The target is the LtfC/p132/Gp6 beta-sandwich domain-containing protein.

Target sequence: MIGNVAIVDRINLIQGQDLAHRWDVPAGDGLPAGTTVTLYMYSHNFSETLGIWPSIDVDTSGASFFIEAEDLEPIPAGARFRVYLIYPDSPKPRLVWILGTVSRQG

Starting minibinder: SNLSDAEKDVLAEQAVLTIAAENADKITPEVFEEMKKIVSQIKDKETILAIGQMLKDILEQAGKVSKEEAEAYKNAIFALAQ

The predicted pose of the binder on its target:
Amino acid sequence: MIGNVAIVDRINLIQGQDLAHRWDVPAGDGLPAGTTVTLYMYSHNFSETLGIWPSIDVDTSGASFFIEAEDLEPIPAGARFRVYLIYPDSPKPRLVWILGTVSRQG
Amino acid sequence: SNLSDAEKDVLAEQAVLTIAAENADKITPEVFEEMKKIVSQIKDKETILAIGQMLKDILEQAGKVSKEEAEAYKNAIFALAQ
Repeated sequence: MIGNVAIVDRINLIQGQDLAHRWDVPAGDGLPAGTTVTLYMYSHNFSETLGIWPSIDVDTSGASFFIEAEDLEPIPAGARFRVYLIYPDSPKPRLVWILGTVSRQG
Repeated sequence: SNLSDAEKDVLAEQAVLTIAAENADKITPEVFEEMKKIVSQIKDKETILAIGQMLKDILEQAGKVSKEEAEAYKNAIFALAQ
């Protein structure tokens, strides 16, 4: 078996505040060098992509994100998100790592 | 030992999106039928919708099909969630 079960999580956005967040891989095997990690946000029914942000840092223990508050302003509560990995070797599988919903506080 | 429905759906999504990325220049009818076969086995309807939207994004990023064509591929996948 080569896949992982996706982690269900929640992103809480605070009005006027940048999103600075990190997801860590569980203990064990780390992310291979050259892995890319990208956060996608969608409308609640997936009819529209609301934003696409590559991680600012990927290492063997996880991936970090920084998104300016201005870019998050259009994202409503109830938006859906997915974090995808693309492994570096051929074939380059795309793996959904984390998924969930966006909430807002303010 | 046995994969849960959630694990099967994640693996199916991975397979479909990998096929899409490998064929982003042109999805032949044969390739698209293979993709639809895999998607039709997915139980979680929101996973099917996510695949449709990601397929559109992959095709638009590759830049080899029009936005209208990419939207049509997305809508064909969305129909499988009905």

Every structure here, and every gain or loss in binding, is computed rather than measured.

## Mutant 1: positions 7 and 50

The binder takes methionine in place of Glu7, which rests on target Val5, and glycine in place of Ala50, which touches target Phe46 and Arg82. Is this mutant predicted to bind more strongly than the starting design?

No, far more weakly, with no reliable bound arrangement. Glycine may loosen the third helix, but either swap could be responsible.

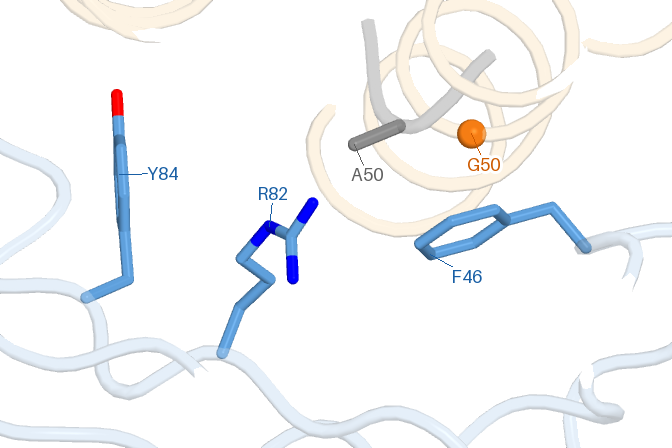
Glycine (orange) replaces binder Ala50 (gray) beside target Phe46, Arg82 and Tyr84 (blue). Here and below, any dashes link polar atoms that lie close in one sampled model; only those that persist from model to model count as bonds in the text.

## Mutant 2: position 10

Val10, on the binder's first helix, touches target Val96. True or false: tyrosine in place of Val10 weakens predicted binding.

False, it becomes far stronger in the model, and the swap is kept. Tyrosine reaches target Asn4, Val5, Leu95 and Val96, and its large ring probably helps by bridging the N-terminal loop and a strand. Elsewhere, binder Asp57 meets target Thr49, while binder Thr47 loses its hydrogen bond to target Arg82.

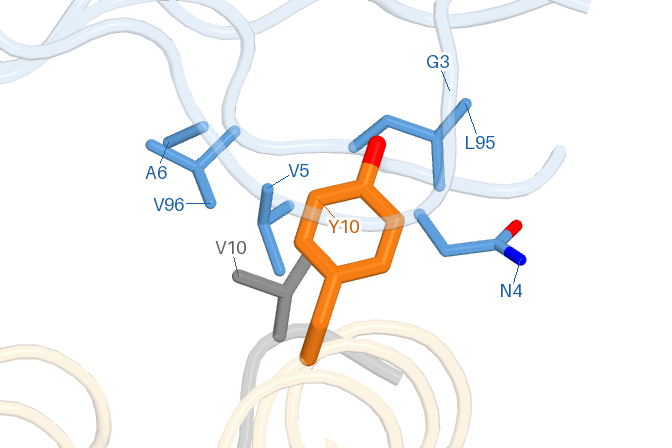
Tyrosine replaces binder Val10 near target Asn4, Val5, Leu95 and Val96.

## Mutant 3: position 6

Binder Ala6 only grazes target Val5. What does serine in place of Ala6 do to predicted affinity?

It lowers it sharply. Serine just brushes target Asn4 and Val5, so the contacts do not explain the loss. Its lower helix propensity may matter.

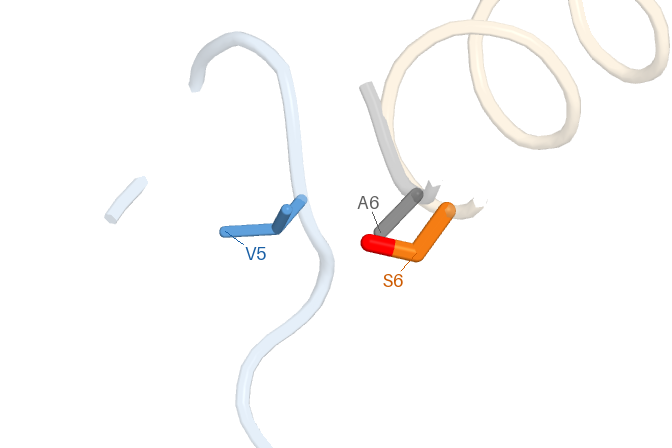
Serine replaces binder Ala6 beside target Val5.

## Mutant 4: positions 10 and 57

The binder gets arginine in place of Tyr10, which spans the target's loop and strand, and glutamate in place of Asp57, which hydrogen-bonds to target Thr49. Is this a stronger predicted binder than the best design so far?

No, a much weaker one, which cannot be placed with confidence. Charged, flexible arginine may suit the ring's largely nonpolar site poorly, though glutamate could also contribute.

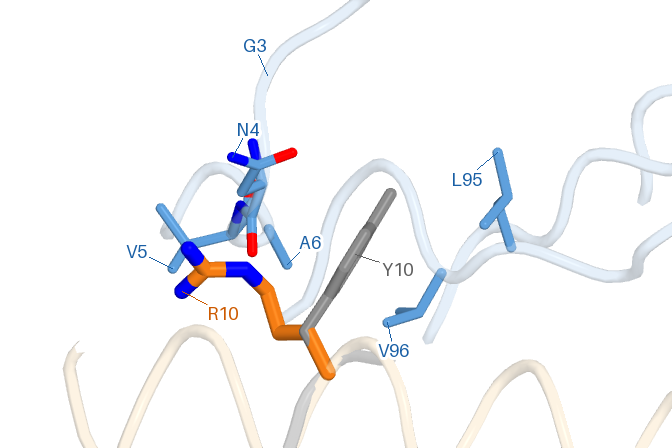
Arginine replaces binder Tyr10, overlaid on the earlier pose near target Val5, Leu95 and Val96.

## Mutant 5: positions 18 and 78

Binder Thr18 touches target Pro91 and Pro93 and hydrogen-bonds to the backbone of target Arg94. Binder Phe78, on the fourth helix, meets target Ser47. True or false: alanine in place of Thr18, with asparagine in place of Phe78, weakens modelled binding.

True, by a wide margin. Alanine only skims target Arg94, and asparagine makes no lasting target contact. Despite new hydrogen bonds elsewhere, lost packing at either position may be the cause.

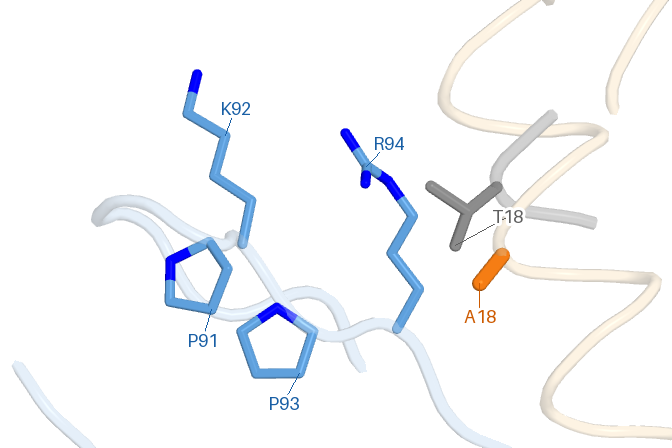
Alanine replaces binder Thr18 beside target Pro91, Pro93 and Arg94.

## Mutant 6: position 13

Binder Glu13 forms a salt bridge with target Arg82 and a hydrogen bond with target Tyr84. What does methionine in place of Glu13 do to computed affinity?

It reduces it greatly, and no dependable complex emerges. Methionine has similar reach but no carboxylate, which suggests that these polar links anchor the first helix.

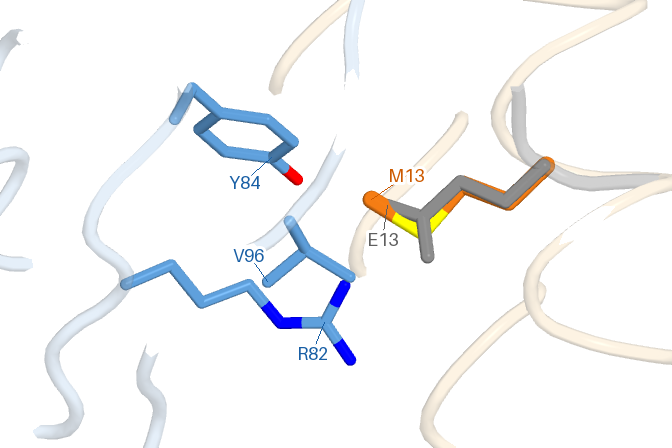
Methionine replaces binder Glu13, overlaid on the earlier pose near target Arg82, Tyr84 and Val96.

## Mutant 7: position 46

Binder Glu46 lies against target Phe46 and forms a salt bridge with target Arg80. With isoleucine in place of Glu46, is the mutant expected to bind more strongly than the best design so far?

No, far more weakly. Isoleucine still touches the target's ring but cannot pair with the arginine. The missing charge is the likely cost, although contacts also shift elsewhere.

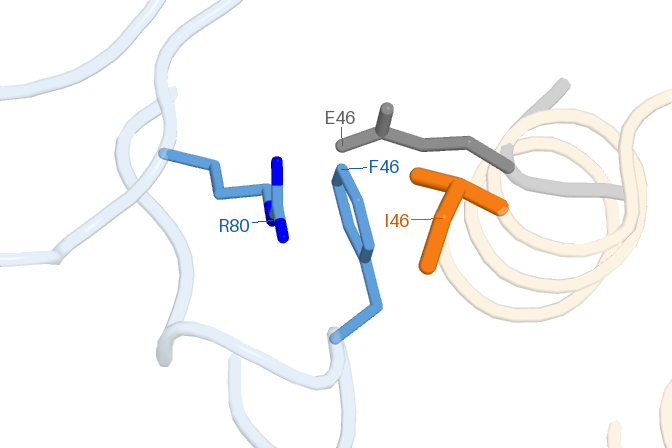
Isoleucine replaces binder Glu46 beside target Phe46 and Arg80.

## Mutant 8: position 6

Binder Ala6 makes only faint contact with target Val5. True or false: glutamate in place of Ala6 weakens predicted binding.

True, though less severely than serine does. Glutamate sits more fully against target Val5, so lost contact is no explanation. Both replacements are more polar and less helix-favoring than alanine, which may count against them.

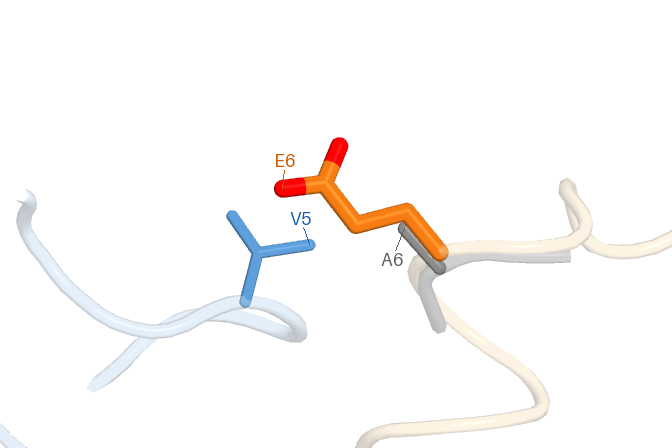
Glutamate replaces binder Ala6 beside target Val5.

## Mutant 9: positions 10 and 53

Binder Tyr10 touches target Asn4, Val5, Leu95 and Val96. Binder Gln53 meets target Tyr42 and Glu48 and hydrogen-bonds to target Thr49. What do isoleucine in place of Tyr10 and asparagine in place of Gln53 do to modelled affinity?

They lower it steeply. Isoleucine retains only target Val96. Asparagine keeps target Tyr42 but hydrogen-bonds to the backbone of target Phe46 instead. Shorter reach at either position could explain the drop.

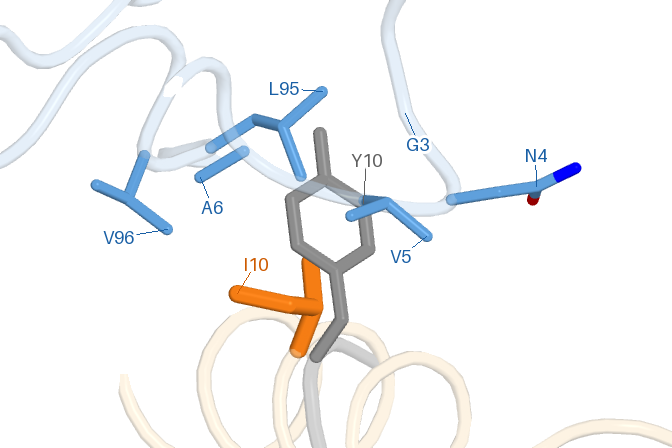
Isoleucine replaces binder Tyr10 near target Asn4, Val5, Leu95 and Val96.

## Mutant 10: positions 14 and 78

The binder receives phenylalanine in place of Gln14, which touches target Pro93 and Leu95, and leucine in place of Phe78, which touches target Ser47. Is predicted binding stronger than for the best design so far?

Yes, stronger, and both swaps carry forward. Phe14 nestles among target Met1, Tyr87, Pro93, Arg94 and Leu95, while Leu78 has no persistent target contact. Binder Ala21 and Glu22 take over from Thr18 against target Pro91. The new ring plausibly drives the gain by filling a mostly nonpolar site, but neither swap is tested alone.

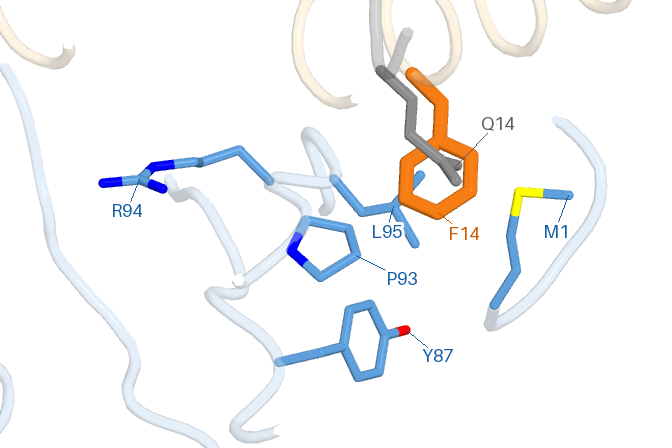
Phenylalanine replaces binder Gln14 among target Met1, Tyr87, Pro93, Arg94 and Leu95.

## Mutant 11: positions 13 and 53

Binder Glu13 bonds to target Arg82 and Tyr84, while binder Gln53 now hydrogen-bonds to the target's Thr49 and Phe46 backbone. True or false: threonine in place of both Glu13 and Gln53 weakens computed binding.

True, drastically, leaving no trustworthy binding geometry. Threonine is probably too short for either set of bonds, and it cannot form a salt bridge. The two effects cannot be separated here.

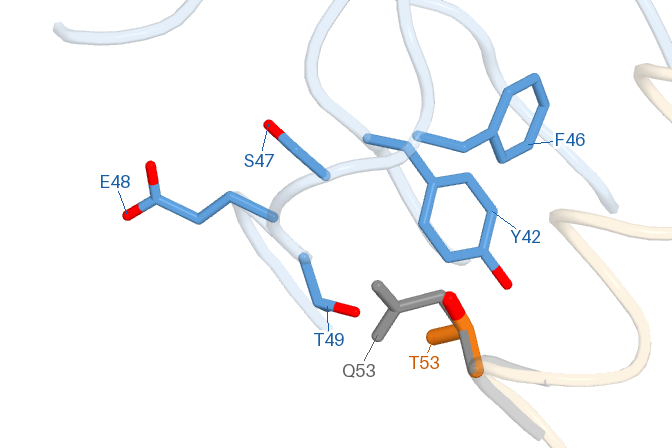
Threonine replaces binder Gln53, overlaid on the earlier pose near target Tyr42, Phe46 and Thr49.

## Mutant 12: positions 58 and 61

Binder Ile58 leans on target Arg94, and binder Gln61 hydrogen-bonds to it. What do leucine in place of Ile58 and aspartate in place of Gln61 do to predicted affinity?

They cut it heavily, and the binder's placement becomes uncertain. Aspartate complements arginine's charge but may fall short of it, or leucine's different branching may fit poorly.

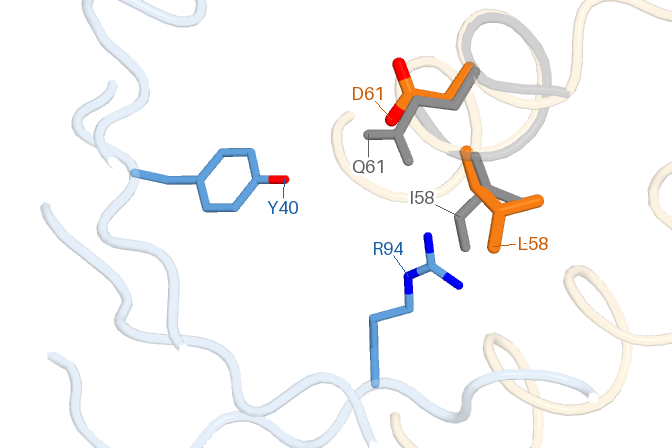
Leucine and aspartate replace binder Ile58 and Gln61, overlaid on the earlier pose near target Tyr40 and Arg94.

## Mutant 13: position 50

Binder Ala50 sits against target Phe46 and Arg82. Does leucine in place of Ala50 give a stronger predicted binder than the best design so far?

No, a far weaker one, with no convincing docked structure. Leucine probably overfills a tight space. The glycine mutant also fares badly, albeit with a second swap, so a methyl group may be the best fit.

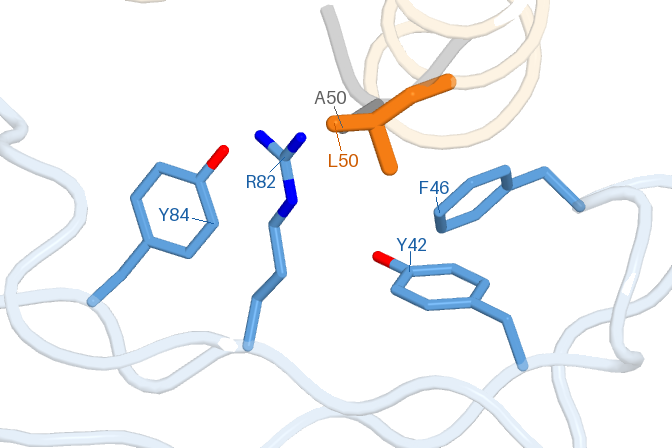
Leucine replaces binder Ala50 near target Tyr42, Phe46, Arg82 and Tyr84.

## Mutant 14: positions 11 and 58

Binder Leu11 touches target Met1, and binder Ile58 touches target Arg94. True or false: methionine in place of Leu11, with phenylalanine in place of Ile58, weakens modelled binding.

True, and greatly. Methionine has no steady hold on the target, while phenylalanine still meets the arginine. Binder Tyr10 and Phe14 also lose target Gly3 and Tyr87, respectively, suggesting that one or both swaps disturb how the first helix sits.

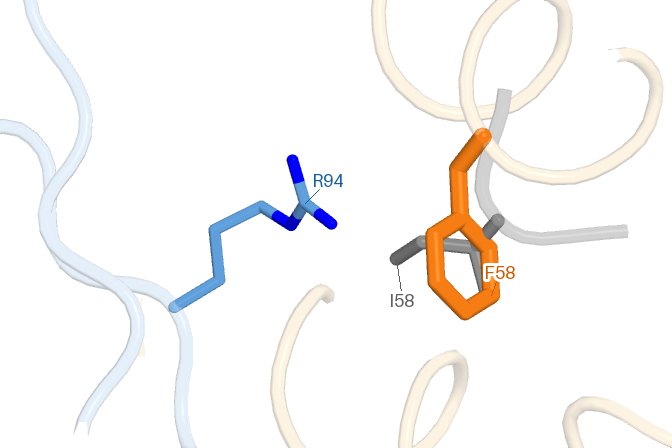
Phenylalanine replaces binder Ile58 beside target Arg94.

## Mutant 15: position 10

Binder Tyr10 now contacts the target's Met1, Gly3 through Ala6, Leu95 and Val96, and hydrogen-bonds to its Ile2 backbone. What does valine in place of Tyr10 do to expected affinity?

It lowers it sharply. Valine touches only target Ala6 and Leu99. This lone swap supports the inference that tyrosine's reach across loop and strand matters, even with binder Phe14 present.

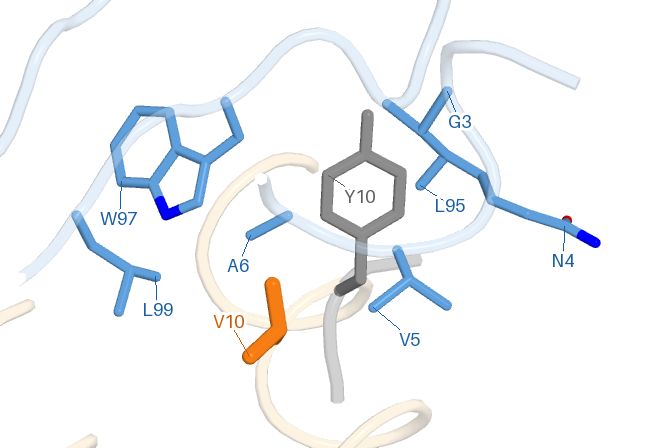
Valine replaces binder Tyr10 near target Val5, Ala6, Leu95 and Leu99.

## Mutant 16: positions 49 and 54

The binder takes isoleucine in place of Leu49, which rests on target Phe46, and tyrosine in place of Met54, which lies against target Tyr40 and Tyr84. Is it predicted to bind more strongly than the best design so far?

No, much more weakly, and the complex is too uncertain to interpret. A rigid ring may crowd the space that flexible methionine fills, or beta-branched isoleucine may suit the helix less well.

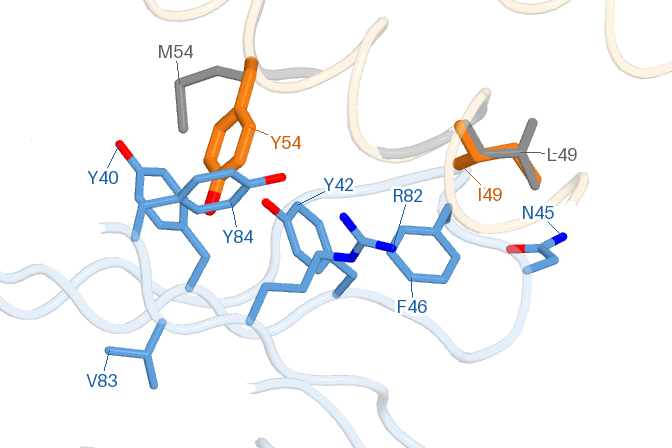
Isoleucine and tyrosine replace binder Leu49 and Met54, overlaid on the earlier pose near target Tyr40, Phe46 and Tyr84.

## What the target wants

The best design overall is mutant 10, with tyrosine in place of Val10, phenylalanine in place of Gln14 and leucine in place of Phe78. It has a confidently modelled interface and is predicted to bind far better than the start.

Final sequence: SNLSDAEKDYLAEFAVLTIAAENADKITPEVFEEMKKIVSQIKDKETILAIGQMLKDILEQAGKVSKEEAEAYKNAILALAQ

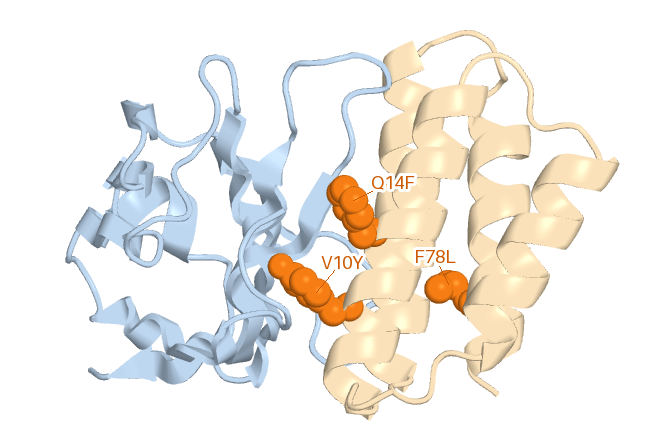
The final complex shows the target in pale blue, the binder in pale orange and the changed side chains as orange spheres.

On the binder's first helix, the predictions favor tyrosine at 10 to span the target's N-terminal loop and Leu95–Val96, and glutamate at 13 for target Arg82 and Tyr84. They also favor alanine at 6 and, probably, phenylalanine at 14.

On the third helix, they favor an acid at 46 for target Arg80 and a small alanine at 50 against target Phe46 and Arg82. Paired swaps give more tentative support for keeping the binder's nonpolar Leu11, Leu49, Met54 and Ile58 and its hydrogen-bonding Gln53 and Gln61.

The predictions argue against trading either salt bridge for a nonpolar side chain, shrinking binder position 10, enlarging position 50 or making position 6 polar.